# Shaping a minibinder against leucine-rich repeat-containing protein 6

Target, from leucine-rich repeat-containing protein 6: MVRITEDMVRKRSEHNEMQISTLEEISLHQQDIERLEYLDKWCRDLKILYLQSNLIPKIENVGRLKKLEYINLALNNVEKIENLEGCESLKKLDLTVNFVGELTSVESLKGLYNFREL

Starting minibinder, 75 residues: GYEFIEVLLAPATDEFVAEIFKNFKAIYYIEVDEEEGALNIYLLDKDGNEVKLKARFEDIDGEEYLKVEVYRRVN

A model of the two together, with the target as the first chain:
Amino acid sequence: MVRITEDMVRKRSEHNEMQISTLEEISLHQQDIERLEYLDKWCRDLKILYLQSNLIPKIENVGRLKKLEYINLALNNVEKIENLEGCESLKKLDLTVNFVGELTSVESLKGLYNFREL
Amino acid sequence: GYEFIEVLLAPATDEFVAEIFKNFKAIYYIEVDEEEGALNIYLLDKDGNEVKLKARFEDIDGEEYLKVEVYRRVN
């Protein structure tokens, strides 16, 4: 099982003086990652997250990423849009070539957008 | 571009959400339209045609409704 590791993240933060806590953008493309985890603890300033071409089956462990605006999960194994309620800045989600056939609820829809009154 | 097909409007319930999505597959992109206060959901119908759903919640007479505009990609 390939997990996200702190070393994996630091190697991709060289343009940020190897500081992962203030990193605003990271690409973990093609790392055979099987679980989305840890980034909401280590990289709270993330705005842009590239995770294309991994083996991630579930969106999870991202709710503390309050500045996250974009997630690219293209070419993964995601089946359900969930657990995004805490991503208060999220604007765009790319799920190209996954297995997402349905949204789960009214609450899932509300969690995906900046709620606006009429 | 995308061509408007229809609008679906009903009280915001899990049953209505399920009814909307039962004829679609492969949600591949979602974005927030901040100017209109809507969520744009890009997906495929059962025949593989690209469809856009523009969803927003509306308060009508004190009750929460879900409005979904259905568009099909042309060209």
């Amino acid at each position: 099982m390939v997990r996200i590791t702190e070393d994996m993240v630091r190697k991709r933060s060289e343009h940020n003086e190897m500081q992962i806590s203030t990193l605003e953008e990271i690409s973990l493309h093609q790392q055979d990652i099987e679980r989305l985890e840890y980034l909401d603890k280590w990289c709270r300033d993330l705005k842009i997250l590239y995770l294309q071409s991994n083996l991630i089956p579930k969106i999870e462990n991202v709710g503390r990423l309050k500045k996250l605006e974009y997630i690219n999960l293209a070419l993964n194994n995601v089946e359900k849009i969930e657990n995004l309620e805490g991503c208060e800045s999220l604007k765009k989600l790319d799920l190209t070539v996954n297995f997402v056939g349905e949204l789960t609820s009214v609450e899932s829809l509300k969690g995906l957008y900046n709620f606006r009154e009429l | 571009g995308y061509e408007f097909i229809e609008v679906l409007l009903a009280p915001a319930t899990d049953e209505f959400v399920a009814e909307i999505f039962k004829n679609f597959k492969a949600i591949y992109y979602i974005e927030v339209d901040e100017e209109e206060g809507a969520l744009n959901i890009y997906l495929l119908d059962k025949d593989g045609n690209e469809v856009k759903l523009k969803a927003r919640f509306e308060d009508i007479d004190g009750e929460e409704y879900l409005k979904v505009e259905v568009y099909r990609r042309v060209n």

In the starting design, binder strand 2 ran alongside the target, forming backbone hydrogen bonds with target Lys91, Leu93, Leu95, Thr96 and Val100. Binder helix 1 and strands 3 to 5 met a neighbouring, largely helical stretch of the target, from Leu103 to Tyr113.

All structures and binding effects here were computed, so none is an experimental finding. Each candidate was made from, and compared with, the best design so far, called the template.

## The paired strand and its surroundings

The takeaway for A26L+I30D was that predicted binding deteriorated. Binder Ala26 had shared a backbone hydrogen bond with target Val100, while binder Ile30 had both bonded to and rested against target Leu93. The candidate could not be placed reliably. Burying a charge beside leucine may have been costly, but the edits were not separated.

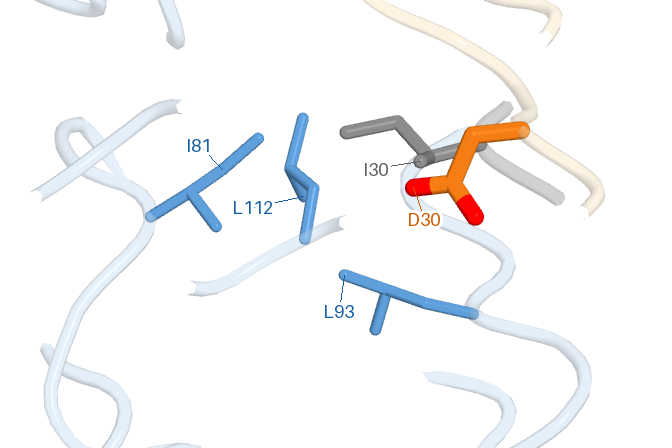
I30D near target Ile81, Leu93 and Leu112, with the old side chain gray, the new one orange and target residues blue. These views use one predicted model apiece and draw its polar contacts as dashes; only those that persist from model to model count as bonds in the text.

Y28I likely disfavored complex formation. Binder Tyr28 had paired with target Leu95 and Thr96 through its backbone, and the model found no dependable arrangement with isoleucine. Both residues offer the same backbone groups, so the contacts did not explain the decline.

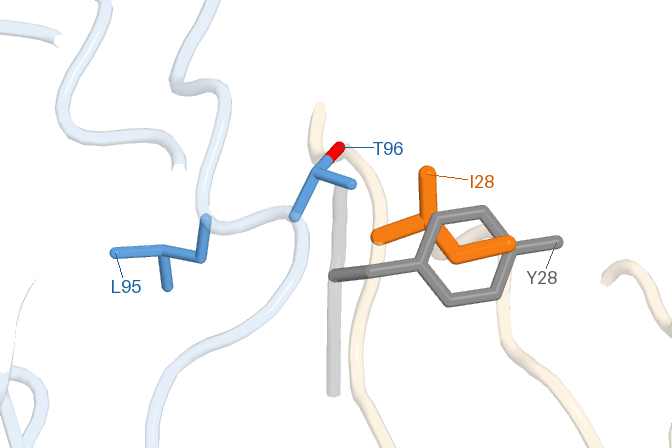
Y28I beside target Leu95 and Thr96.

Carrying D59E, the binder was about unchanged from the template in predicted binding. Neither acid at this strand 4 position held a lasting contact with the target, and binder Ile27 parted from target Glu102 at no evident cost. The edit was not kept.

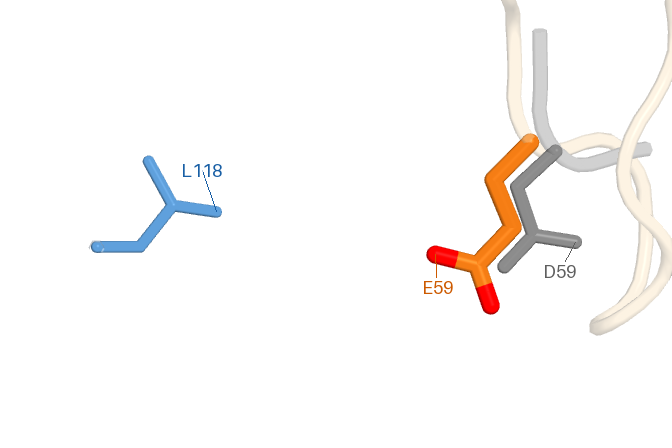
D59E with target Leu118.

The next candidate carried K25T+L66I, and the computed outcome was essentially no change. Binder Lys25 in strand 2 had grazed target Val100 and Gly101, and binder Leu66 in strand 5 had leaned on target Leu109. Neither replacement engaged the target steadily, suggesting that these contacts were dispensable. The template stayed as it was.

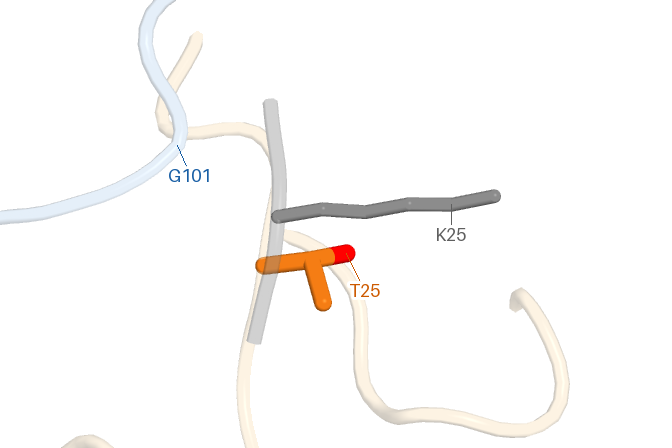
K25T near target Gly101.

The I27T+Y29K variant, set against the template, was a weaker binder in the model. Binder Ile27 had nestled among target Ile81, Val100, Glu102 and Leu103, and binder Tyr29 had covered target Lys92 through Asp94. No trustworthy complex emerged, perhaps because both edits reduced the strand's nonpolar surface.

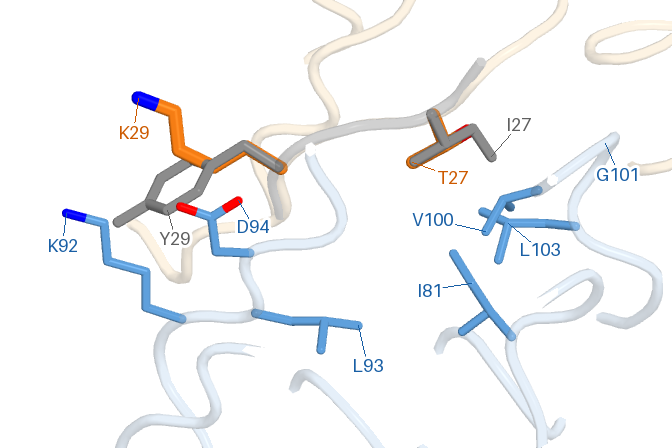
I27T+Y29K with target Ile81, Lys92, Asp94, Val100 and Leu103.

For I30K+R56E, the upshot was poorer predicted binding. Lysine replaced the binder isoleucine that had lain against target Leu93, while glutamate reversed the charge of binder Arg56, a strand 4 residue that had only brushed target Tyr113. The candidate's placement was uncertain, and either edit could have contributed.

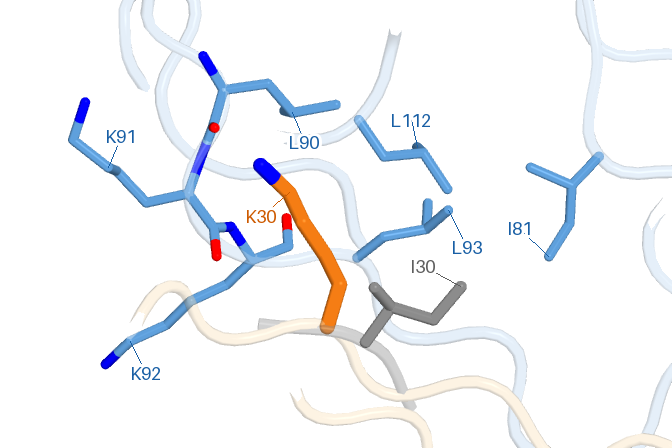
I30K, laid onto the earlier design's pose, with target Ile81, Leu93 and Leu112.

I30R+V32D likely worked against complex formation. Binder Ile30 and Val32 had paired with target Leu93 and Lys91, respectively, and the edited binder found no reliable position. Isoleucine and valine are nonpolar and favor strands, so charged replacements may have disturbed both burial and pairing.

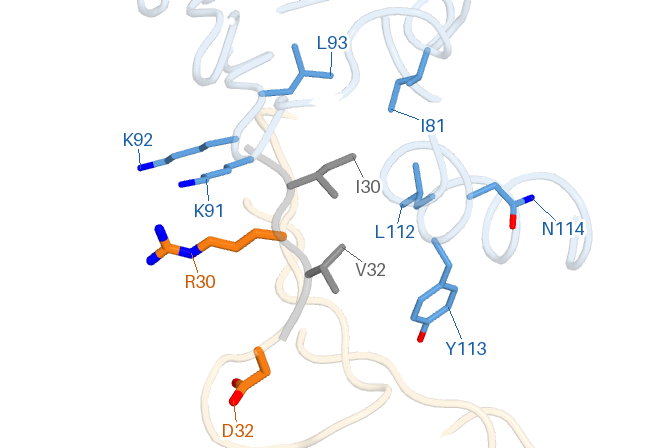
I30R+V32D with target Lys91, Leu93, Leu112 and Tyr113.

Carrying I30R alone, the binder was impaired in predicted binding relative to the template. This single edit sufficed to replace the defined fit against target Leu93 with an uncertain one. Every candidate with a charge at binder position 30 had fared worse, suggesting that the site called for a hydrophobic side chain.

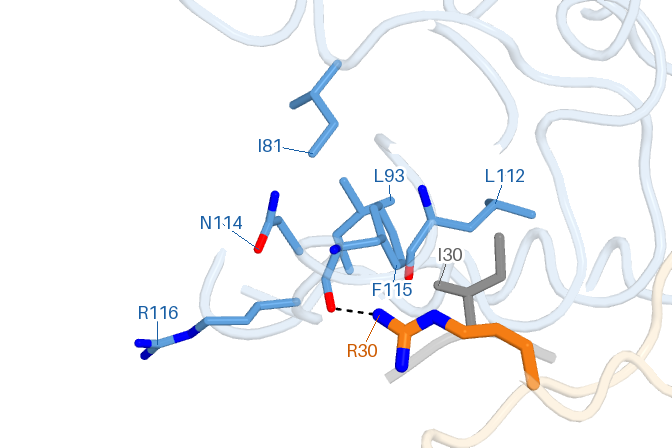
I30R with target Ile81, Leu93, Leu112 and Phe115.

The edit Y29L came next, with no appreciable change in modelled binding. Binder Leu29 still touched target Lys92 and Asp94, although the side chains at binder positions 29 and 30 both lost touch with target Leu93. An aromatic ring therefore seemed unnecessary here. The starting design remained the template.

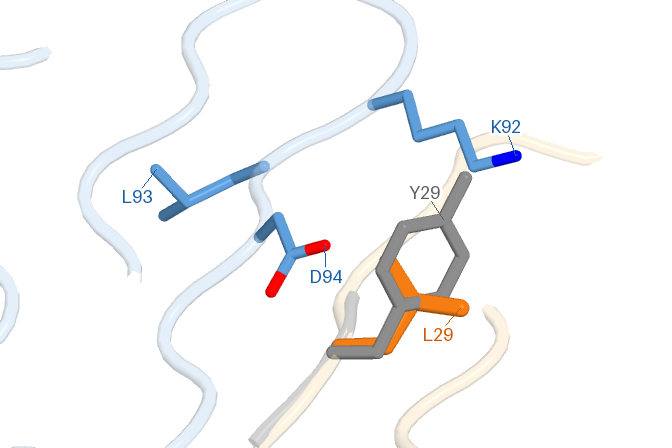
Y29L beside target Lys92, Leu93 and Asp94.

## Strand 4, strand 2 and the adjoining loop

The F57H variant was predicted to be a stronger binder than the template. Binder Phe57 in strand 4 had sat against target Val106, Leu109, Lys110 and Tyr113, whereas the smaller, more polar histidine met target Arg116. Binder Leu39 gained target Phe115, while binder Asp14 lost its hydrogen bond to target Val106 and binder Ile27 let go of target Val100. These exchanges did not readily explain the gain. F57H was carried forward.

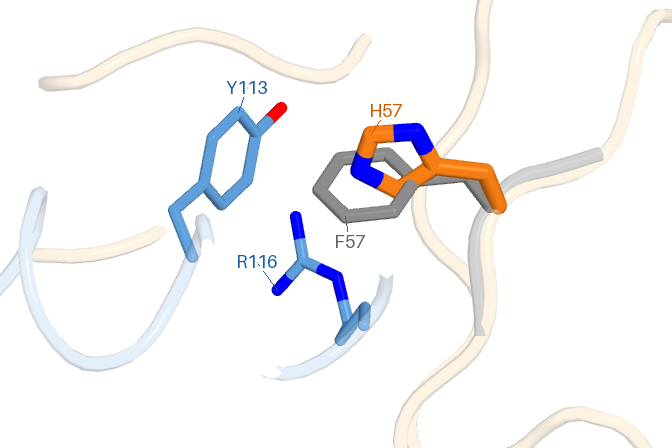
F57H with target Tyr113 and Arg116, the old binder laid onto the new pose.

The takeaway for V32Y+E34K was a drop in expected binding. Binder Tyr32 preserved valine's contacts and added target Arg116. In the following loop, however, binder Glu34 had formed a salt bridge with target Lys91, and its lysine replacement found no steady partner. Losing that attraction was a plausible cause, though the bulkier tyrosine could also have mattered.

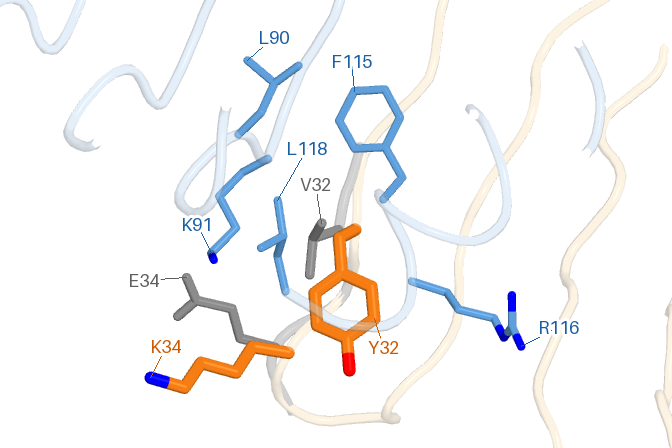
V32Y+E34K with target Lys91, Arg116 and Leu118.

I27T+H57F likely disfavored complex formation. The binder shifted, and its restored Phe57 returned to target Val106, Leu109, Lys110 and Tyr113. Binder Thr27 kept target Ile81 and engaged target Val100 but, unlike isoleucine, missed target Leu103. The result agreed with the earlier preference for histidine, although the polar threonine may have carried its own cost.

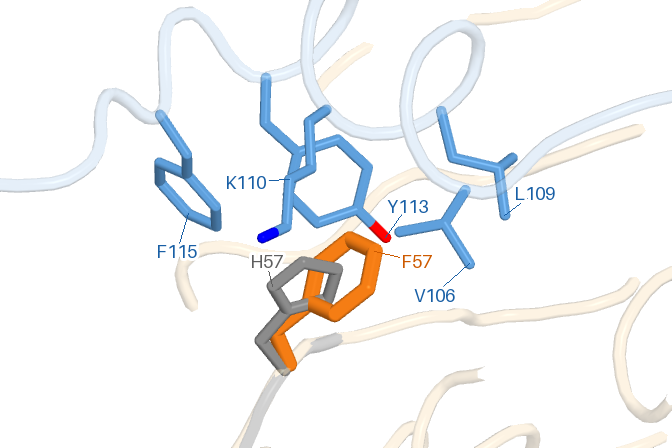
H57F with target Val106, Leu109, Lys110 and Tyr113, the old binder laid onto the new pose.

Carrying Y28M+E34R, the binder improved on the template in predicted binding. Binder Arg34 gave up glutamate's salt bridge, lay against target Ser89, and hydrogen-bonded to the backbone of target Glu88, Leu90 and Leu112. Its guanidinium group can span several carbonyl oxygens, which may explain why it found partners where lysine had not. Binder Met28 retained the strand pairing and added a hydrogen bond from its backbone to target Thr96.

The binder also shifted, bringing its helix against target Thr104 and Glu107 while shedding some contacts, including that of binder Ile27 with target Ile81. Neither edit could be credited alone, and both entered the template.

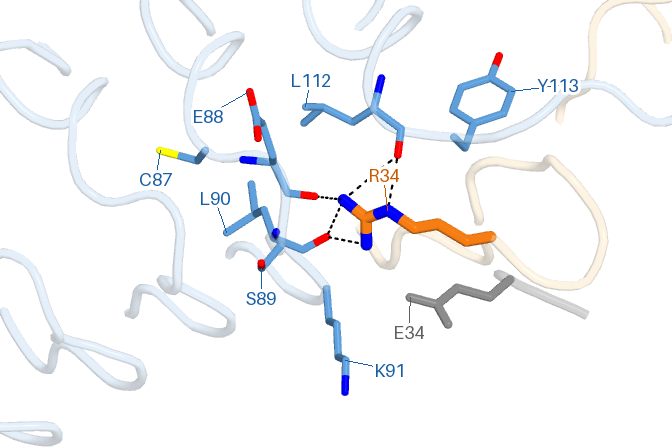
E34R with target Glu88, Ser89, Leu90, Lys91 and Leu112, the old binder laid onto the new pose.

## Helix 1 and strand 1

The binder then received L9E+F21Y, and the computed outcome was an improvement. Binder position 9, in strand 1, had no lasting target contact before or after. In the helix, binder Tyr21 covered target Leu103, Thr104 and Val106 just as phenylalanine had. Farther away, binder His57 gained a hydrogen bond to target Glu107 and another from its backbone to target Tyr113. Both edits added polarity, but local contacts did not explain the benefit, which may have been indirect. Both were kept.

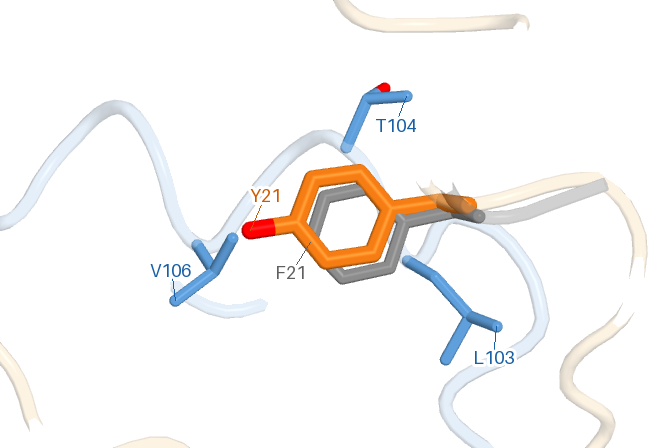
F21Y beside target Leu103, Thr104 and Val106.

## The loop and the surrounding sheet

The M28H+R34S variant, set against the template, was predicted to be a far weaker binder. Binder His28 maintained methionine's backbone bonds. The short binder Ser34 hydrogen-bonded to target Lys91 but lost arginine's links to the backbone of target Glu88, Leu90 and Leu112. That loss seemed the likeliest cause, although the edits came together and binder His57 also lost its hydrogen bond to target Tyr113.

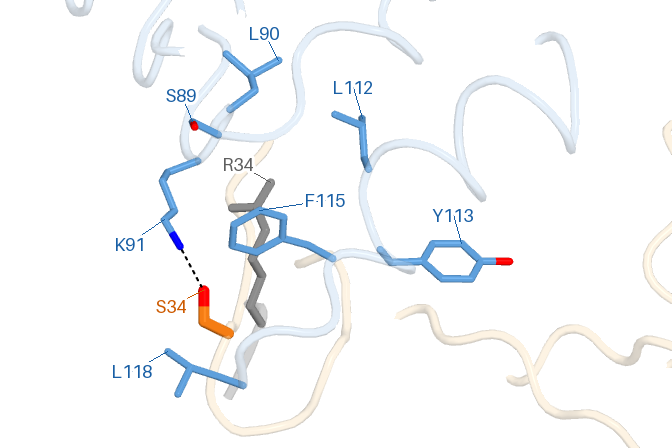
R34S with target Ser89, Leu90, Lys91 and Leu112.

For A38I+D59E, the takeaway was that predicted binding deteriorated sharply. Binder Ala38 in strand 3 had lightly touched target Tyr113, and neither new residue held a target contact. The binder shifted, separating its Val17 from target Thr104 and Glu107, and its Tyr21 from target Val106. Because D59E alone had made little difference, suspicion fell on isoleucine's branched bulk, though that comparison had used an earlier template.

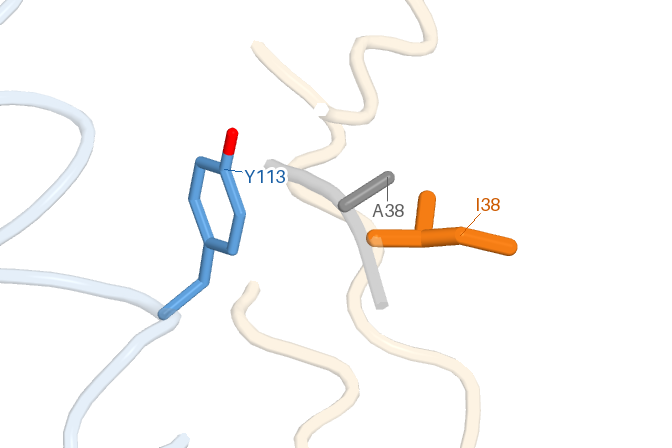
A38I near target Tyr113.

## The whole interface

The best design carried L9E+F21Y+Y28M+E34R+F57H. It was predicted to bind far better than the starting design, with a confidently modelled interface.

Final sequence: GYEFIEVLEAPATDEFVAEIYKNFKAIMYIEVDREEGALNIYLLDKDGNEVKLKARHEDIDGEEYLKVEVYRRVN

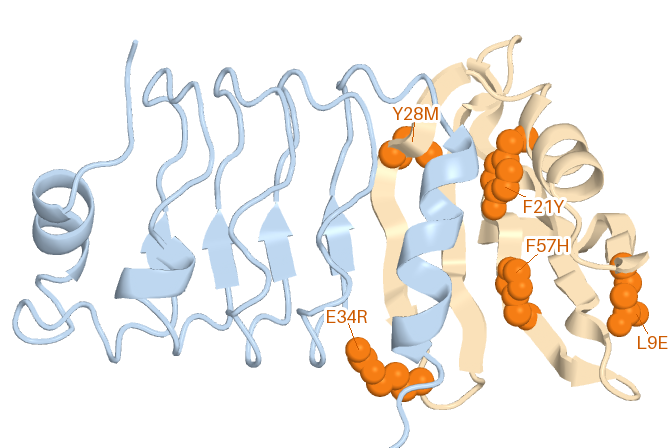
The final complex, with the target pale blue, the binder pale orange and side chains that differ from the start as orange spheres.

The predictions favored a binder whose strand 2 paired with the target backbone through positions 28, 30 and 32. Nonpolar side chains suited this strand, with binder Ile27 against target Leu103, binder Ile30 against target Val106 and Leu109, and binder Val32 among target Leu90, Lys91, Leu112 and Tyr113. Binder position 28 kept its pairing with tyrosine, methionine or histidine, and position 29 accepted tyrosine or leucine.

Around that strand, the favored binder had arginine at 34 to reach target backbone carbonyls, valine at 17 and an aromatic ring at 21 against the target's helical stretch, and histidine rather than phenylalanine at 57. The predictions argued against a charge at binder position 30 and isoleucine at 28. Less directly, since these came in paired edits, they also discouraged threonine at 27, lysine or serine at 34, and added bulk at 38.